The target is a bacterial putative toxin-antitoxin system toxin component of the PIN family.

Target sequence: MKVFIDTNILISAALFPNSIPFQAYCRAVSYPNSAIICDLNIDELKEVFNRKFPTKTLILDQFLSAIMTSITIVKVPEAPIDDESKIRDEKDKPIFRAAVMAGADVFLIGDKDFLESGIKDPRIMTPHDFLNVERLYTKQKE

Starting minibinder sequence: QNEDDKMLIFTEDFDFEKDDEDEVLEKLAKKYIKKEGKKGLKKLEKALKEAKKDLKEVKKEYKKAKVQLIAVEDKDGNETFYPFVIAREPIQ

Structure prediction before any mutation:
Amino acid sequence: MKVFIDTNILISAALFPNSIPFQAYCRAVSYPNSAIICDLNIDELKEVFNRKFPTKTLILDQFLSAIMTSITIVKVPEAPIDDESKIRDEKDKPIFRAAVMAGADVFLIGDKDFLESGIKDPRIMTPHDFLNVERLYTKQKE
Amino acid sequence: QNEDDKMLIFTEDFDFEKDDEDEVLEKLAKKYIKKEGKKGLKKLEKALKEAKKDLKEVKKEYKKAKVQLIAVEDKDGNETFYPFVIAREPIQ
């Protein structure tokens, strides 16, 4: 599956190794899955760490190196798409647009606005739900 | 020093036309051992064996891969290894 990963999932993964968000990141980047983010996610990740977690710069640098190796970074398309009207927060629309235009199967996020949006494609999944779906598919990897 | 979890990240590039799977994985293991010593060696070997299985599947559809190893040590000193095979450059 192609998995688009929200910035807050990446922040949690960086801060809390072994956590559910960290484990979800690990599965999303691993074959047979592939992970996608947009350039806005990278900028936001850096901004949050510099502003809110300045004493954790080493962890951020290490995790950014992992992201740059493991995740495909796409540019946000300029043209709006029809389904982004279902997103209430205007600043989230470009991120959702990038996920759709990159062909994501899954949008990995914890935000209730997305979870309650009624969007069916990509599938909106929490880290917990994503790990449970992966468990169900382990029988098929033989 | 054990208040927070420790995370270390190691990466190797793999070209299926040029590289041997065992040599690349051994190189990755050597990077970890050079930095952390023999701590967690059995768990590391299991993680790399999992990565090797995934490399064989990726080879069927892709020209290249990256192999990444994330080593996490919790505050109690317990180690967990997360091996990733990231497929690159589809054959078609």

All structures and outcomes here are computed predictions rather than measurements, and real binding may differ.

Round 1 changes binder Glu57 to Lys and Tyr82 to His. Glu57, on helix 2, rests against target Tyr31, while Tyr82, on strand 3, hydrogen-bonds to target Asn18 and lies against target Phe22 and Cys26. With these mutations, the predicted interaction is essentially undisturbed, and the starting design stays. His82 keeps those contacts, probably because it is also a flat ring with a polar group. Lys57 only grazes target Tyr31, and binder Thr80 gains a hydrogen bond to target Asn18.

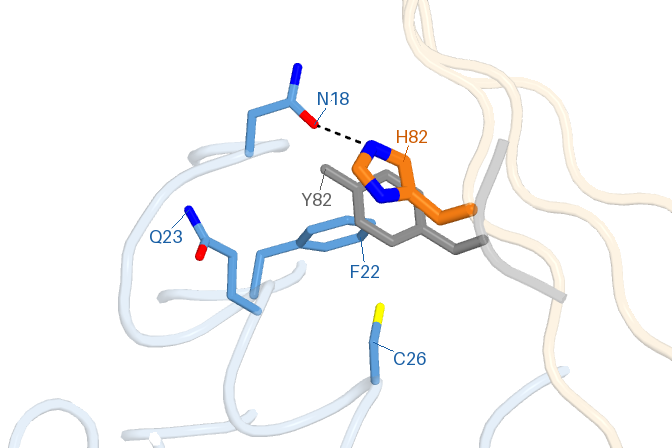
Tyr82 to His, with the old side chain in gray, the new one in orange, and target Asn18, Phe22, Gln23 and Cys26 in blue. Here and below, any dashes link polar atoms that lie close in one sampled model; the description keeps to bonds found in a majority of the models.

Round 2 tries Tyr82 to Gln along with Val58 to Trp, at another helix 2 position touching target Tyr31. Should both be made, recognition of the target is predicted to deteriorate sharply. No reliable bound arrangement emerges. Glutamine may lack the flat surface that Tyr and His offer, or tryptophan may crowd target Tyr31.

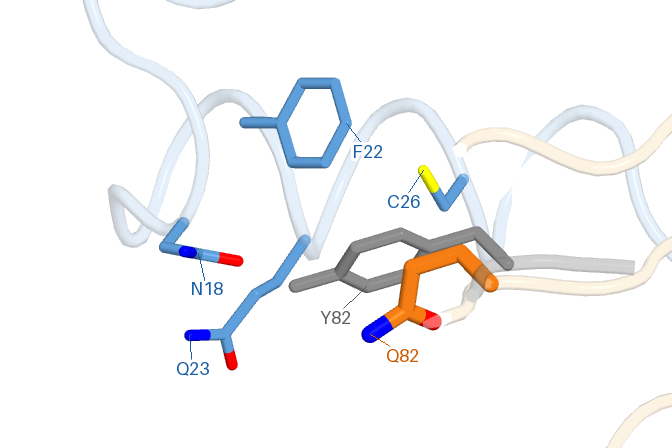
Tyr82 to Gln beside target Asn18, Phe22, Gln23 and Cys26.

Round 3 combines Glu57 to Ala, Tyr82 to Leu and Arg88 to Ile. Arg88, on strand 4, hydrogen-bonds to the backbone of target Thr69. As far as predicted binding goes, the set is highly detrimental, and the binder again cannot be placed with confidence. Neither Leu nor Ile can make the side-chain hydrogen bond of the residue it replaces, which is a plausible cause.

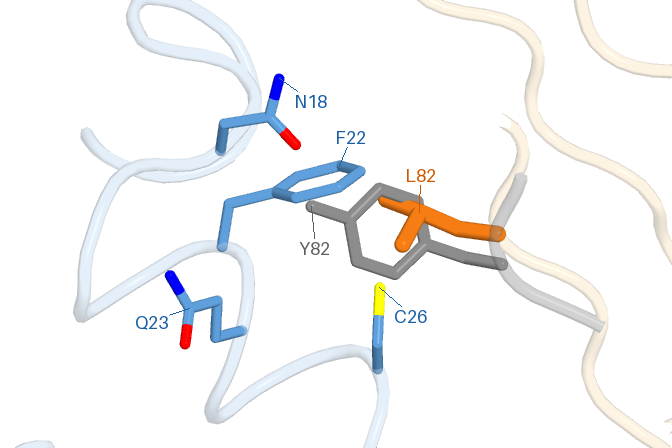
Tyr82 to Leu beside target Asn18, Phe22, Gln23 and Cys26.

Round 4 makes two helix 2 mutations: Lys46 to Glu, where there is no stable target contact, and Val58 to Ala, against target Tyr31. The pair is expected to strengthen the complex and gives the best design so far. Ala58 still touches target Tyr31, and binder Tyr62 and Val85 now join it. A smaller side chain may let the ring settle among these neighbors, although a charge effect from Glu46 can't be excluded.

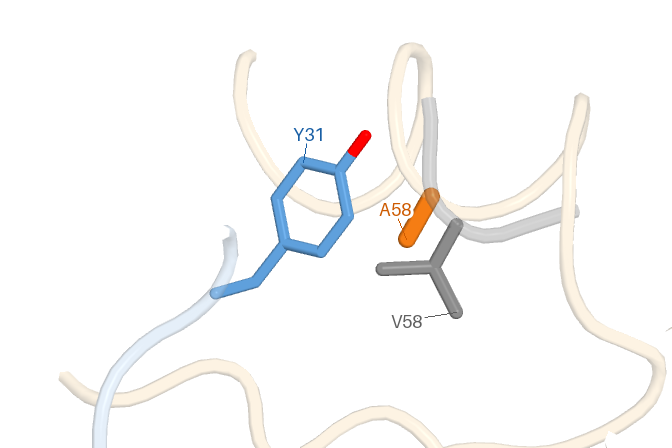
Val58 to Ala next to target Tyr31.

Round 5 alters two loop residues, Asp5 to Asn and Pro83 to Val. Asp5 leans on target Pro17, and Pro83 just brushes target Ser30. The computed consequence for complex formation is a gain, so both are carried forward. Asn5 stays on target Pro17, Val83 makes no lasting contact, and binder Tyr82 loses its packing against target Gln23. These contacts don't explain the gain; removing a charge or freeing the backbone from proline might contribute.

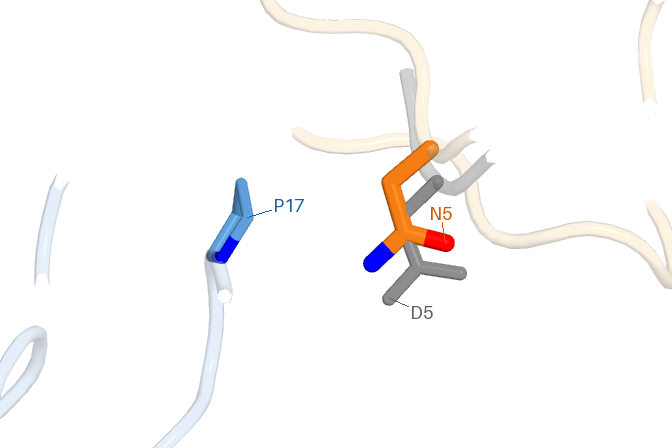
Asp5 to Asn next to target Pro17.

Round 6 brings Lys66 to Arg and Phe84 to Pro. Lys66, on strand 2, touches target Thr69, and the loop residue Phe84 covers target Cys26, Val29 and Ser30. The modelled interaction is about as strong after these mutations as before, and neither is kept. Arg66 gains a hydrogen bond to the backbone of target Thr69 while binder Arg88 loses its own. Pro84 gives up target Cys26, but the backbone of binder Val85 bonds to target Ser30, and binder Ile86 reaches target Val29. The gains and losses seem to cancel.

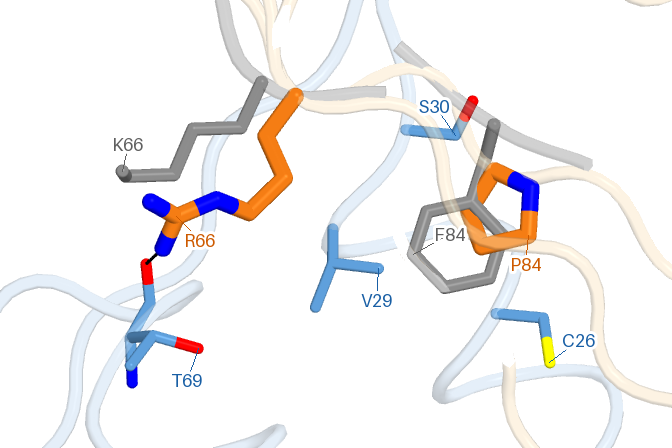
Phe84 to Pro and Lys66 to Arg, with target Cys26, Val29, Ser30 and Thr69.

Round 7 changes three strand residues: Thr11 to Leu, Lys66 to His and Ile86 to Gln. Thr11 skims target Thr69, Lys66 rests on it, and Ile86 sits against target Ser70. If all three are made, predicted recognition deteriorates badly. Leu11 now meets target Thr69, which His66 hardly reaches. Gln86 touches target Val29, and both it and binder Gln68 hydrogen-bond to target Ser70. However, binder Arg88 loses its bond to the target backbone, and the new polar contacts may not repay that loss or the cost of shedding water.

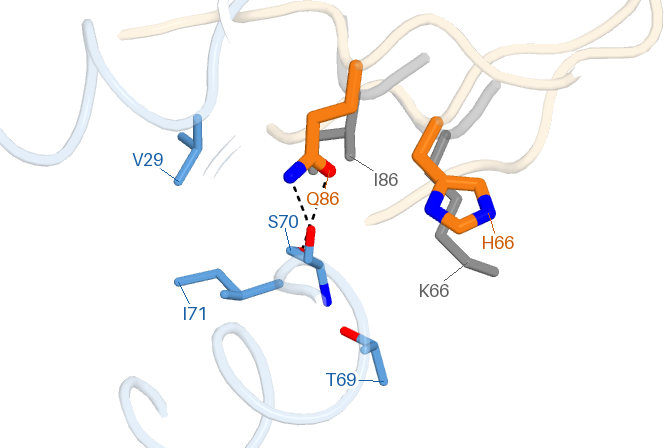
Ile86 to Gln and Lys66 to His, with target Val29, Thr69, Ser70 and Ile71.

Round 8 tests Tyr62 to Trp and Gln68 to Ile. Tyr62 reaches from a loop to target Tyr31, while Gln68, on strand 2, lightly touches target Tyr25, Ala66, Thr69 and Ser70. For modelled binding, the pair is strongly detrimental. Trp62 remains on target Tyr31 and Ile68 grazes target Thr69 and Ser70, so the contacts offer little explanation. The larger ring or the beta-branched isoleucine may fit poorly.

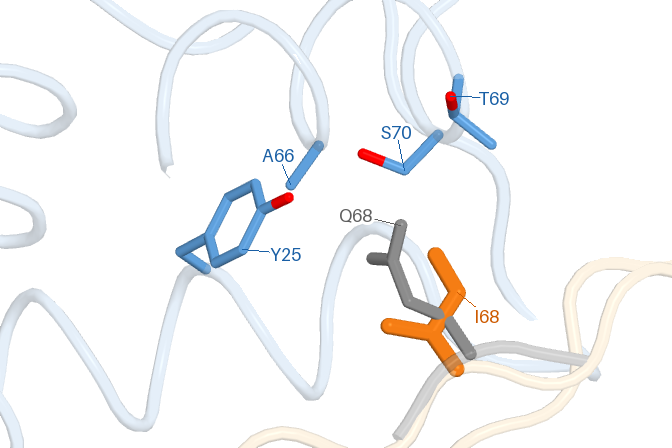
Gln68 to Ile among target Tyr25, Ala66, Thr69 and Ser70.

Round 9 introduces Asp4 to Tyr, Met7 to Trp and Ile9 to Tyr. Asp4, in a loop, forms a salt bridge with target Lys56. On strand 1, Met7 nestles among target Pro17, Phe22, Ile59 and Phe63, and Ile9 meets target Gln62 and Ala66. These mutations are expected to weaken the complex greatly. Tyr4 trades the salt bridge for target Pro17, Trp7 gains target Gln62 but loses Phe22 and Ile59, and Tyr9 keeps only target Gln62. Flexible methionine probably follows this hydrophobic patch better than a rigid ring, though any of the three could be responsible.

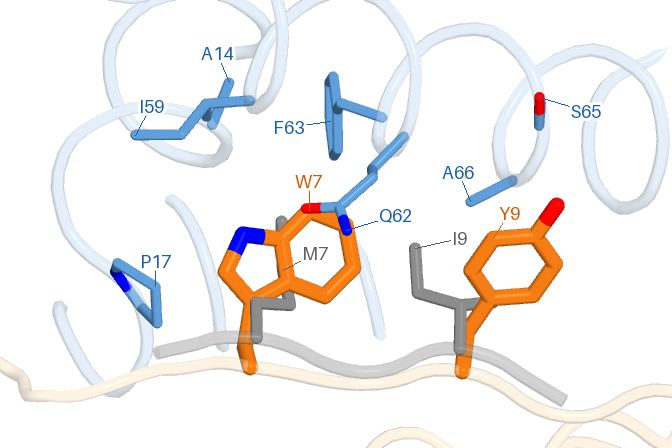
Met7 to Trp and Ile9 to Tyr, with target residues including Pro17, Ile59, Gln62, Phe63 and Ala66.

Round 10 combines Glu61 to Asn, Gln68 to Leu and Phe84 to Pro. Glu61, on helix 2, hydrogen-bonds to target Tyr31, Gln68 makes only glancing contacts, and Phe84 spans target Cys26, Val29 and Ser30. The predicted result is a gain in complex formation, making this the best design so far. Pro84 sits on target Val29 and Ser30, and the backbone of binder Val85 again bonds to that serine, perhaps because proline holds the loop in a suitable shape. Asn61 only brushes target Tyr31, as Leu68 does target Ala66 and Thr69. Since the proline brought no net gain in round 6, it can't take the credit alone.

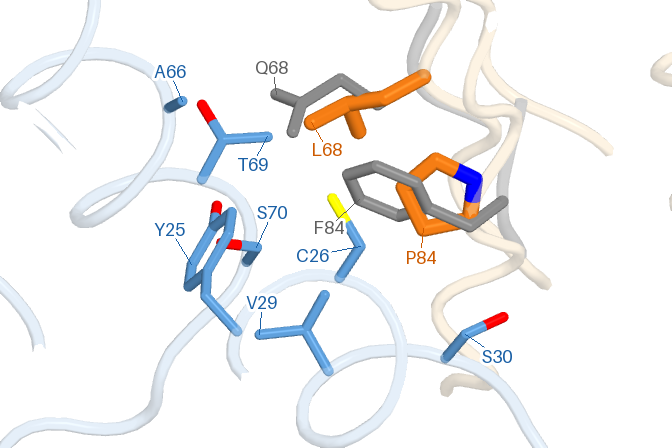
Phe84 to Pro and Gln68 to Leu, with target residues including Cys26, Val29, Ser30, Ala66 and Thr69.

Round 11 tries Asp20 to Ser, Lys66 to Arg and Pro90 to Lys. Only Lys66 has a steady partner, target Thr69; the others lie in loops. Under these mutations the predicted interaction holds about level, and none is adopted. Arg66 again displaces binder Arg88 as the partner of the target Thr69 backbone, apparently an even swap. Binder Leu68 settles onto target Ala66, while binder Val85 loses its packing against target Tyr31.

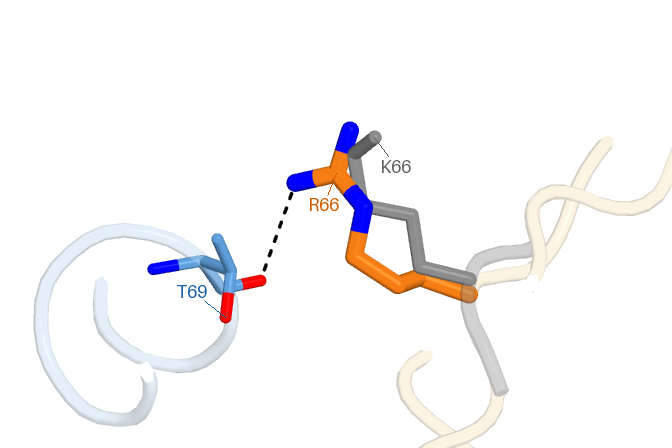
Lys66 to Arg next to target Thr69.

Round 12 pairs Lys66 to Arg, by target Thr69, with Glu45 to Lys, on helix 2 outside the interface. Should these be made, recognition is expected to continue much as before, so the best design so far stands. The same hydrogen bond changes hands, and binder Val85 again packs less against target Tyr31. Lys45 finds no partner, which may be why reversing its charge matters little.

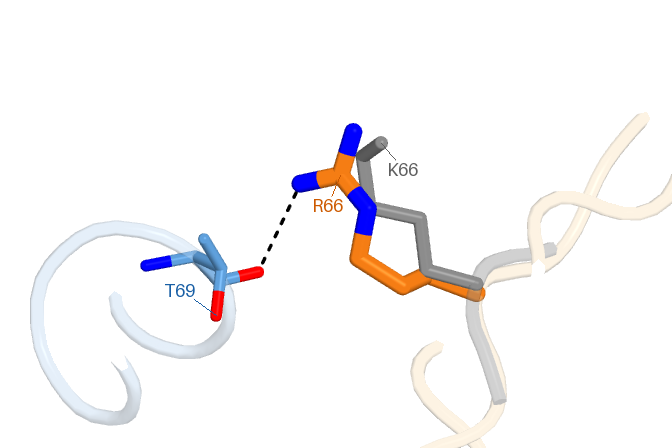
Lys66 to Arg, shown with target Thr69.

Round 13 makes Ala29 to Met, Lys66 to Arg and Arg88 to Val. Binder Ala29, on helix 1, has no regular target contact, while the other two both engage target Thr69. Where predicted binding is concerned, this is severely detrimental. The binder shifts: Val88 touches target Tyr31, Arg66 meets target Thr69 without a hydrogen bond, and binder Ile70 and Val72 lose target Phe22 and Asn18, respectively. New contacts, including a salt bridge from binder Asp4 to target Lys56, don't compensate. With Arg66 tolerated earlier, losing Arg88 is the likeliest cause.

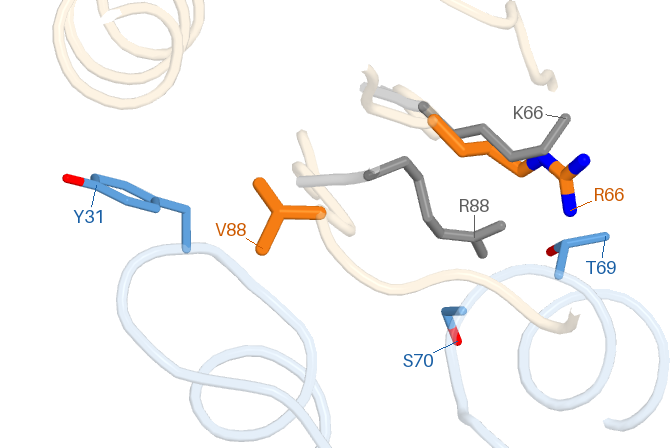
Arg88 to Val and Lys66 to Arg, with target Tyr31, Thr69 and Ser70.

Round 14 joins Lys66 to Arg, at target Thr69, with Glu79 to Val, at a strand 3 position lacking stable contact. This is expected to leave the complex about as strong as it was, and is not carried forward. Val79 stays out of the interface, and Arg66 once more seems simply to take over the hydrogen bond from binder Arg88.

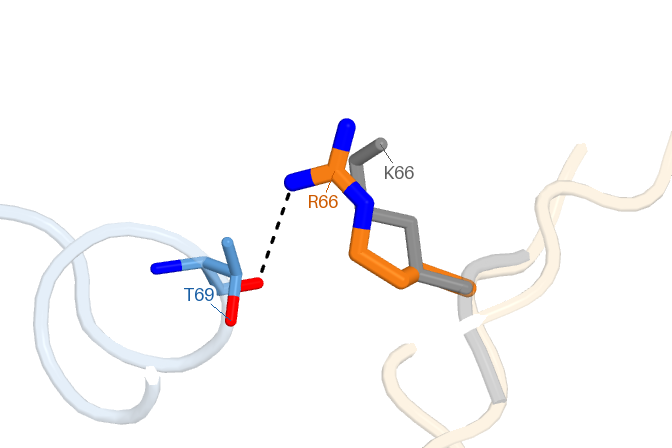
Lys66 to Arg alongside target Thr69.

Round 15 changes Gln1 to Asn at the N terminus, Glu45 to Lys on helix 2 and Asn78 to Glu on strand 3. None of the original residues consistently touches the target. The computed effect on complex formation is no real difference, and the set is dropped. The replacements make no steady contacts either, which probably explains it.

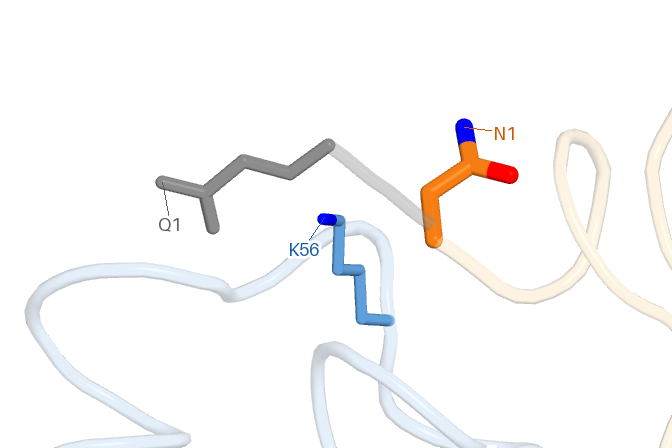
Gln1 to Asn with target Lys56, the earlier binder overlaid on the new pose.

Round 16 combines Asp20 to Ser, in a loop, with Ala29 to Met, on helix 1, both outside the interface. The predicted interaction is largely undisturbed, and neither is kept. Neither new residue engages the target, and the tolerance of Met29 adds to the case that losing Arg88 drove the drop in round 13.

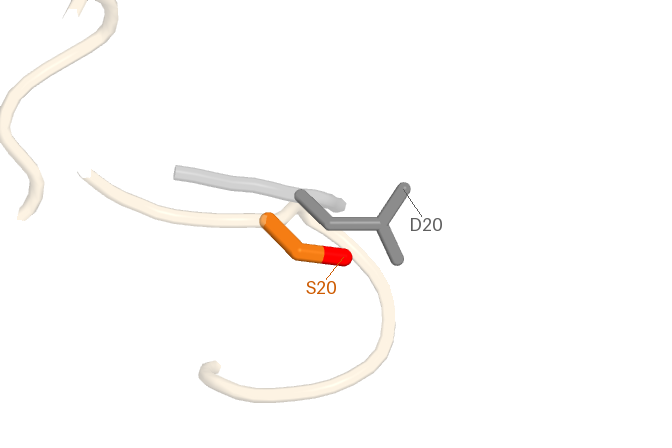
Asp20 to Ser, with no target residue near enough to draw.

The overall best is the round 10 design, predicted to bind far better than the start. It carries Asp5 to Asn, Lys46 to Glu, Val58 to Ala, Glu61 to Asn, Gln68 to Leu, Pro83 to Val and Phe84 to Pro.

Final sequence: QNEDNKMLIFTEDFDFEKDDEDEVLEKLAKKYIKKEGKKGLKKLEEALKEAKKDLKEAKKNYKKAKVLLIAVEDKDGNETFYVPVIAREPIQ

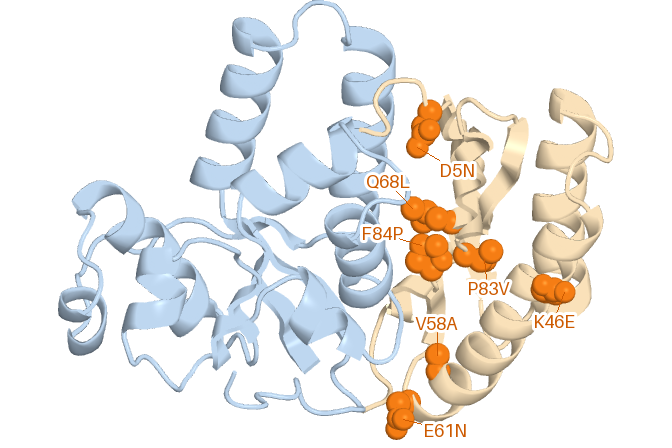
The whole final complex, with the target in pale blue, the binder in pale orange and the side chains that differ from the start as orange spheres.

Around target Pro17, Asn18, Phe22 and Phe63, the predictions favor aliphatic packing from binder Met7, Ile70 and Val72, supported by hydrogen bonds. Binder Asn5 bonds to the backbone of target Pro17 in the final design. Binder position 82 appears to want a polar ring, Tyr or His, that can bond to target Asn18 while covering target Phe22 and Cys26.

Around target Tyr31, they favor a small residue at binder position 58, with binder Glu57, Tyr62 and Val85 also against the tyrosine. The Val85 backbone bonds to target Tyr31 and, when binder position 84 is proline, to target Ser30. At target Thr69 and Ser70, they favor hydrophobic Ile at binder position 86, Lys or Arg at 66, and Arg at 88, with one arginine bonding to the target backbone.

The mutations to avoid, bearing in mind that each was tested only in combination, are bulkier aromatics at binder positions 4, 7, 9, 58 and 62, Gln or Leu at 82, His at 66, Ile at 68, Gln at 86, and Ile or Val at 88. Changing only residues outside the interface is predicted to achieve little.